Q: The target is an NLP/P60 protein from Alphaproteobacteria, with this sequence: MHWSGGYLGLPFVALGRDRVGLDCYGLVRLVLAEERGVALPSLTEAYASMEERAEIAAALSGISAQSPWTPVARGSEQPFDIAMFSVFGRPLHLGIVVQPGLMLHVSDGHDSRIEDYRGAVWSRRLIAIYRHEALCPSS

The starting design is a 76-residue minibinder: MTDEELFEIAYQGAMDYYQLNWKAEDLVFFPKLTLTPEEYKKFLIFAREALKKFQEEYGVNFDKSIEYIEDLIKEL

A model of the two together, with the target as the first chain:
């Protein structure tokens, strides 16, 4: 059974961090914690606003080509890498790689699902792919 | 910022709104925070124009979102 099956159909909630509801960062955080034992900070102390996009932007602002993240070249992504997307001119969406070309993600108005990020909607918005340092072993 | 640059930002934002099925409030949120008042007014006008074009081009109904942006322009 593929690990991603246990994360399908979960509802979107801004600042959500559990199976009752998740935002895009919260889903990535849940998957990494449960499947790989990698702990990401909760970041729920970001200010709640009328616009959930500000909260998401704040959470994603800490993800960059700096520790604990290592950039991954397009075409070299592997399961559990994270794909970051530009929306409205800034990093505003995340998915977690299931296999190259397919991501598990959740967005406002949709339950969590697997989607092709090489398709026309997401491919032009892909900014970066990152791998957590804990997954970049001396292995 | 030039009118051409503002138009491009508004056009791309309207495309994100359309393609990702997001809210009109999301389209204008960050421009309101980052543009000068003069730039923001131009941005809103350009965004309204882009939504009207997409409505005709793609056969979608954006009347409520266009009205929302028109109301924002009137307040400036």

Where do the two meet?

A: The site combines the target's hydrophobic V87, F88, L92 and W122 with its positively charged R53, R90, R124 and R125. From the binder's first helix, D16 forms salt bridges with target R124 and R125, Q19 hydrogen-bonds to both, and L20 lies against target V87, W122 and R125. The binder's loop residue W22 and its second helix cover the area around target R53 and F88. All structures and outcomes here are computed predictions, assessed at the interface rather than measured.

Q: What does Y17M do in round 1?

A: It scores about level with the start, which remains the parent, the best design so far. In the first helix, tyrosine only grazes target F88, while the flexible methionine settles against it. Binder Q19 loses its hydrogen bond to target R124, which may cancel the gain.

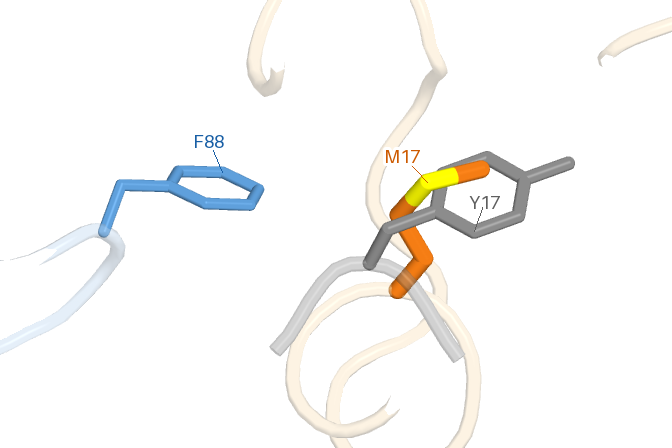
Y17M beside target F88, with the old side chain gray, the new one orange and the target blue. Each close-up shows one of several predicted models, with close polar atoms joined by dashes; some don't hold up in repeat predictions, and the text doesn't count them.

Q: What about W22I+L33P in round 2?

A: The pair is predicted to stabilize the complex, and this variant becomes the parent. The loop tryptophan touches target R53, V87, F88 and L92, whereas isoleucine reaches only F88. Position 33, in the second helix, has no steady target contact as leucine or proline. Binder F30 gains target F88, but binder F29 loses target A54, and binder K23 nears the like charge of target R53. These contacts don't explain the gain, and this round cannot separate the mutations.

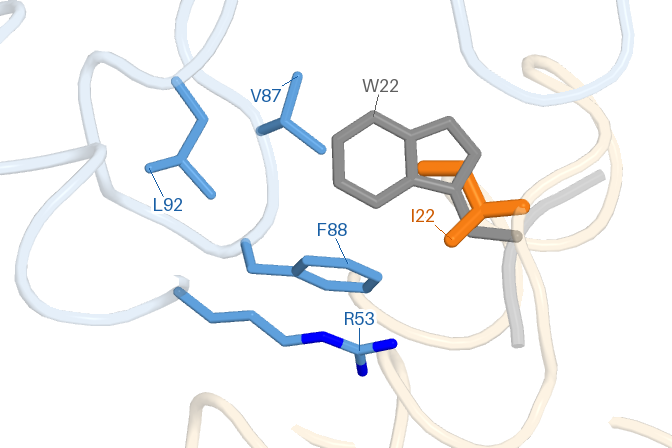
W22I with target R53, V87, F88 and L92.

Q: And D16E in round 3?

A: Predicted affinity is lower than the parent's. The aspartate lies against target F88, hydrogen-bonds to its backbone and pairs with target R124 and R125. Glutamate keeps the charge, but the variant cannot be placed reliably. Its extra methylene probably spoils a closely fitted geometry.

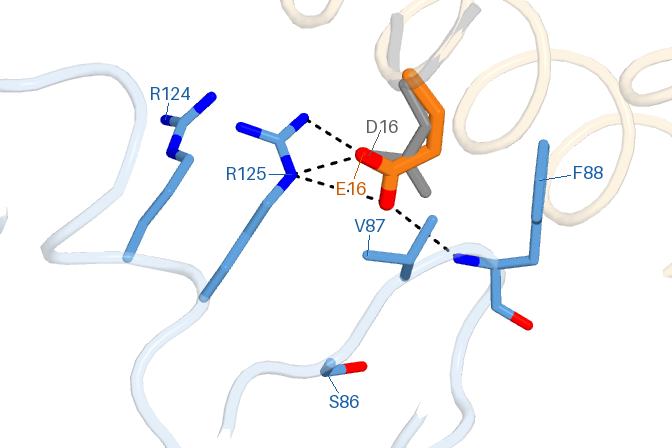
D16E with target S86, V87, F88, R124 and R125.

Q: How does F29K fare in round 4?

A: It scores below the parent. In the second helix, a ring resting on target R53 gives way to a salt bridge with target E51. Binder K23 also loses both its salt bridge to target D108 and its unfavorable closeness to target R53. The new charge pair seems a poor trade for aromatic packing.

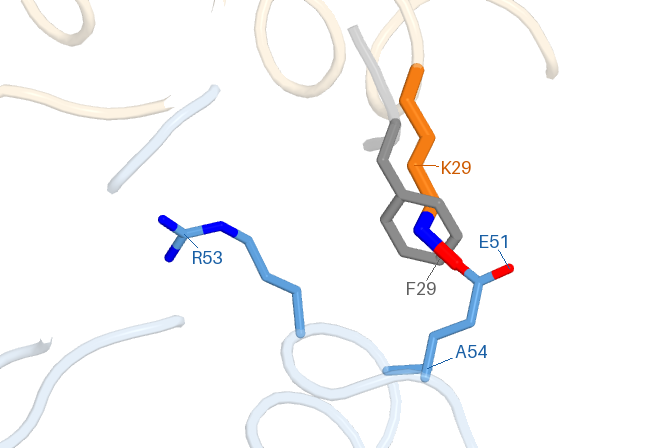
F29K with target E51, R53 and A54.

Q: Round 5 is D26G. What happens?

A: It is predicted to destabilize the complex, and the pose becomes uncertain. This second-helix aspartate forms a salt bridge with target R53 and touches target F88, although it sits near the like charge of target D108. Glycine has no side chain to make those contacts, and may also loosen the helix.

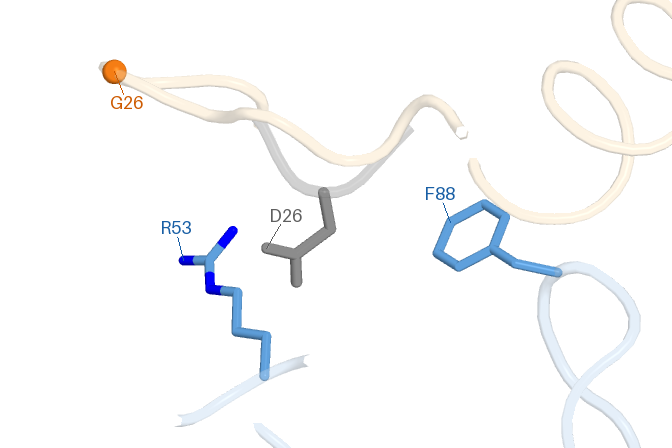
D26G overlaid on the parent's pose, with target R53 and F88.

Q: What comes of D16E+L20M in round 6?

A: Predicted affinity is far lower, and no dependable pose emerges. Besides altering the D16 network, the variant replaces the leucine nestled against target V87, W122 and R125. D16E alone costs less, suggesting that methionine adds to the damage, perhaps by fitting that patch less snugly.

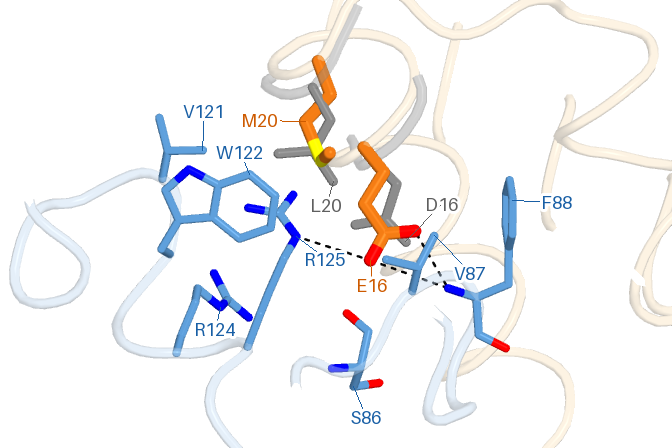
D16E+L20M with target V87, F88, W122, R124 and R125.

Q: And Q19D+F29V in round 7?

A: The variant scores below the parent, with its placement unresolved. Aspartate might seem to suit target R124 and R125, but it is shorter than the glutamine that hydrogen-bonds to them. Valine lacks the broad face that binder F29 offers target R53. Either change could be responsible.

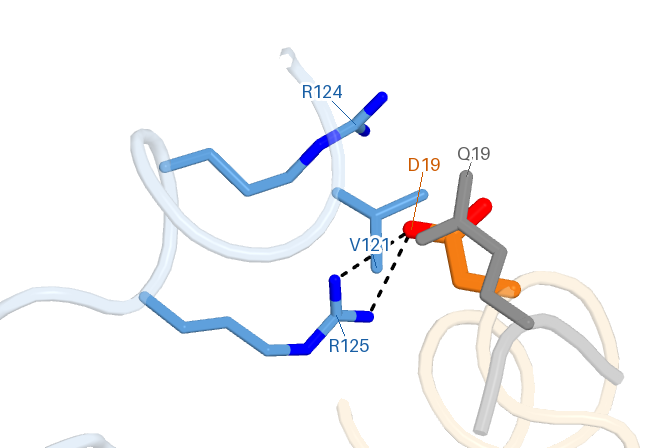
Q19D with target V121, R124 and R125.

Q: What does G13L do in round 8?

A: Predicted affinity is lower. This first-helix glycine just brushes target F88, and there may be no room for leucine. The variant's pose is too uncertain to confirm a clash.

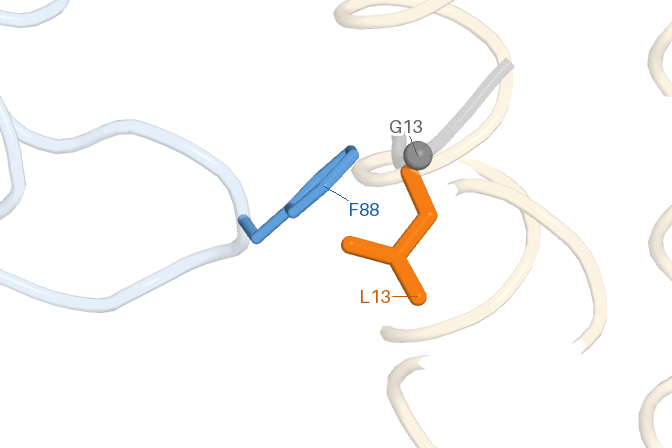
G13L beside target F88.

Q: How about N21Y+L27F in round 9?

A: Together they are predicted to destabilize the complex greatly, leaving no trustworthy pose. In the parent, loop residue N21 skims target H110, and second-helix L27 sits against target F88. Both replacements are bulkier, so crowding is plausible, but neither can be singled out.

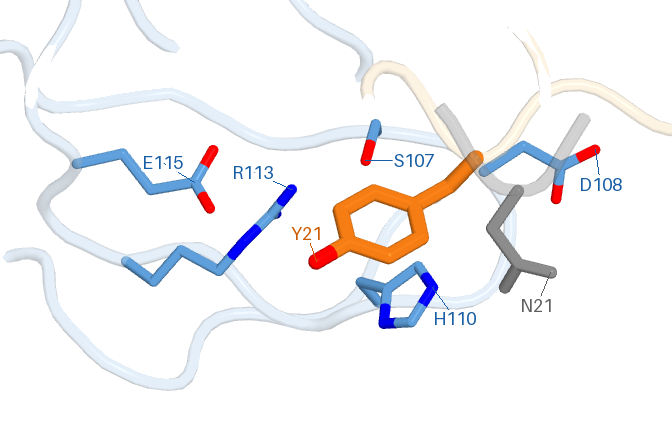
N21Y with target S107, D108, H110, R113 and E115.

Q: Round 10 is Q19R. Where does it land?

A: Far below the parent, and without a reliable pose. A neutral hydrogen-bonding partner of target R124 and R125 becomes another positive charge, so repulsion is the likely cause.

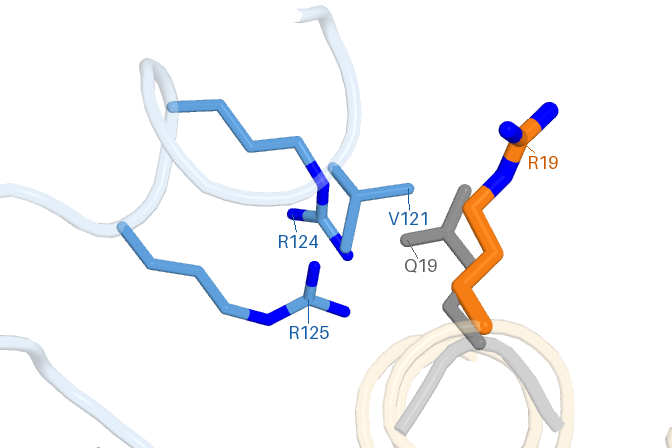
Q19R overlaid on the parent's pose, with target V121, R124 and R125.

Q: And E25P+F30I in round 11?

A: Predicted affinity is far lower, and the binder's position is unclear. In the parent's second helix, E25 hardly meets target R53, but F30 contacts target R53, F88, R90 and L92, with a backbone hydrogen bond to R90. Isoleucine may underfill that space, and proline may distort the helix. Their shares are unknown.

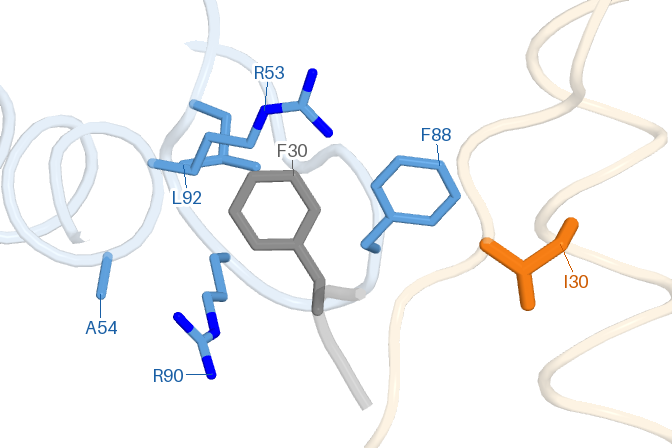
F30I overlaid on the parent's pose, with target R53, A54, F88, R90 and L92.

Q: What about D26G+F29I in round 12?

A: It scores below the parent, as D26G does alone, again with no settled pose. Both the salt bridge and the ring that these positions present to target R53 are removed. The isoleucine's own effect cannot be read from this.

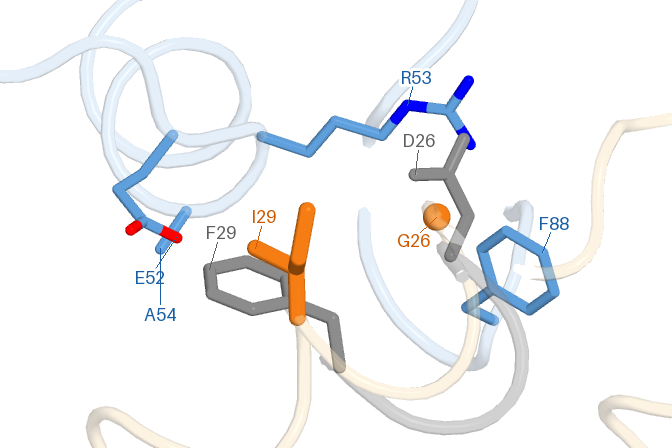
D26G+F29I with target E52, R53, A54 and F88.

Q: What does I22W do in round 13?

A: It is predicted to stabilize the complex greatly, giving a new parent. Where isoleucine touches only target F88, tryptophan spans V87, F88 and L92, so its broad ring probably covers this hydrophobic patch better. Binder E25, F29 and P31 gain contacts with target R53, A54 and F88 respectively, and binder K23 no longer crowds the charge of target R53.

This parent differs from the start only by L33P, so the gain in round 2 evidently comes from the proline, perhaps through an effect on backbone shape.

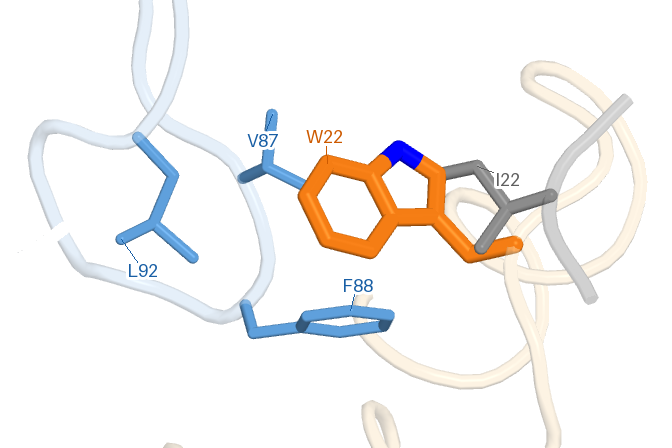
I22W with target V87, F88 and L92.

Q: And M15E+W22N in round 14?

A: The variant scores far below the parent. In the first helix, a methionine that grazes target R125 becomes a glutamate paired with target R124. In the loop, asparagine gives up target V87, F88 and L92 and only brushes D108 and H110, and the pose shifts. Lost hydrophobic cover probably outweighs the new salt bridge, though neither mutation is isolated.

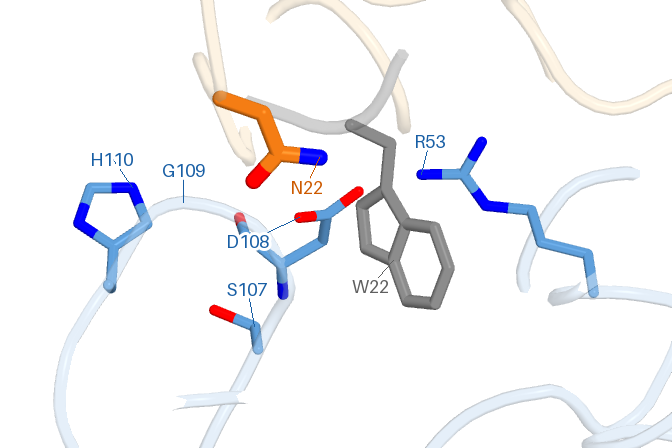
W22N with target R53, D108 and H110, the parent overlaid on the variant's pose.

Q: How does T34D fare in round 15?

A: Predicted affinity is far lower, and the variant cannot be placed with confidence. This second-helix threonine has no steady target contact in the parent, so the contacts don't explain the drop.

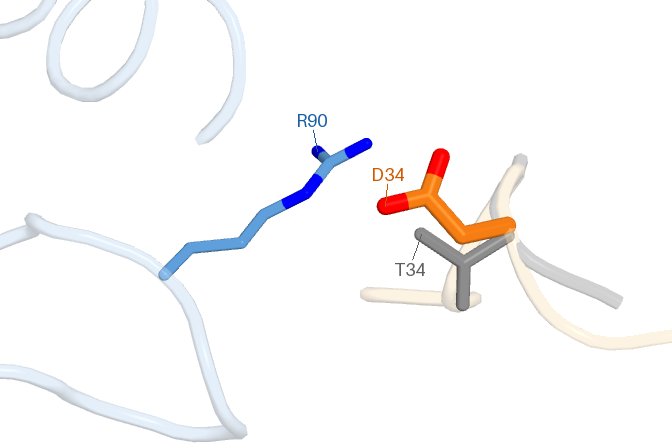
T34D beside target R90.

Q: Round 16 is F29M. What happens?

A: It is predicted to destabilize the complex sharply. Phenylalanine lies against target R53 and A54, while methionine scarcely reaches target E51. Binder E25 and P31 lose their contacts with target R53 and F88, although binder W22 and Y17 pick those residues up. As with lysine, a flexible chain seems unable to replace the flat ring.

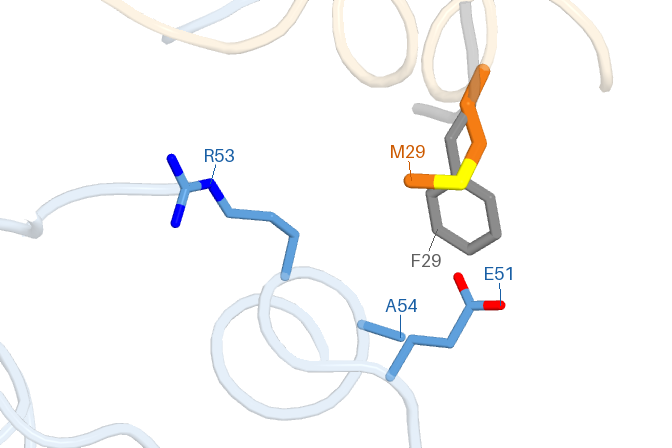
F29M with target E51, R53 and A54.

Q: What does Y17M do on the current parent, in round 17?

A: It scores above the parent and is carried forward. Methionine again turns a glancing touch on target F88 into packing, while binder E25 and F30 stop packing against target R53 and R90 respectively. The background differs from that of round 1 only by L33P, so the benefit appears to depend on that proline.

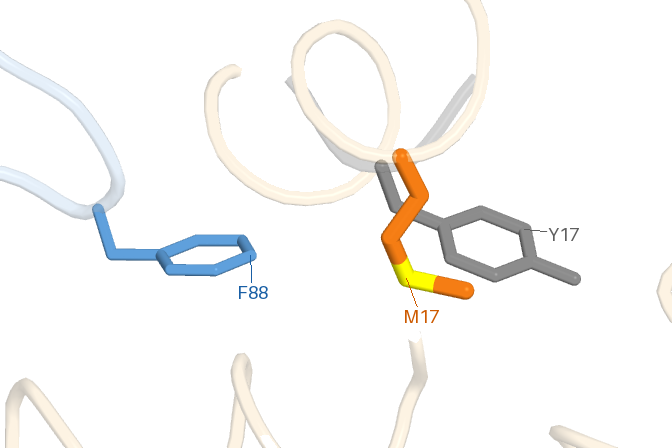
Y17M beside target F88.

Q: And K23G+P33S in round 18?

A: Predicted affinity is far lower. Loop position 23 only skims target F88 with either residue, and serine makes a hydrogen bond to target R90, which proline hardly touches. The contacts don't account for the loss. Both mutations free the backbone, which may make the bound shape harder to hold.

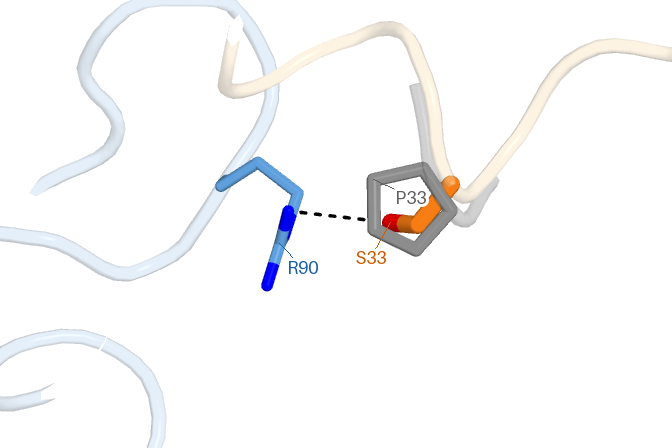
P33S beside target R90.

Q: Which design is best overall?

A: The round 17 variant, Y17M+L33P relative to the start. Its predicted affinity is far higher than the start's, and its interface is modelled with confidence. Its sequence is: MTDEELFEIAYQGAMDMYQLNWKAEDLVFFPKPTLTPEEYKKFLIFAREALKKFQEEYGVNFDKSIEYIEDLIKEL

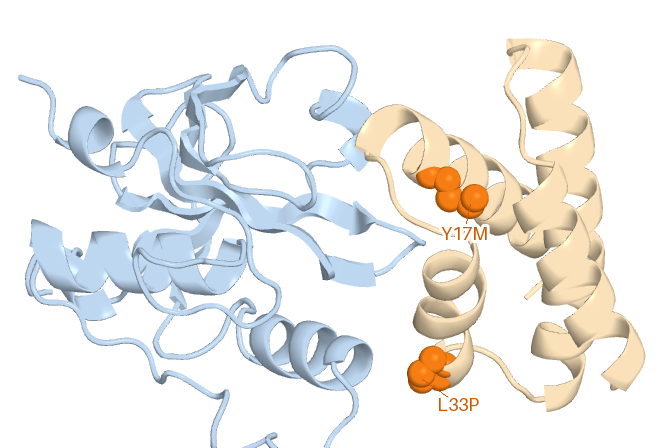
The whole final complex, with the target pale blue, the binder pale orange and binder M17 and P33 as orange spheres.

Q: What does this target want from a binder?

A: The predictions favor hydrophobic cover around target F88, supplied by binder M17, W22, L27, F30 and P31, with L20 against target V87 and W122. They prefer tryptophan at binder position 22 and phenylalanine at 29, where the ring meets target R53 and A54.

They also favor well-placed partners for the target's arginines: short, acidic binder D16 and neutral Q19 at target R125, and binder D26 at target R53. Proline at binder position 33 seems to help through shape, and threonine at 34, which ends up against target R90, is much preferred to aspartate.

On the binder, they disfavor positive charge at 19, bulk at 13, a longer acid at 16, glycine at 26 and loss of the interface's tryptophan or phenylalanine rings. An added salt bridge or hydrogen bond does not raise predicted affinity in variants that also give up aromatic packing or backbone rigidity.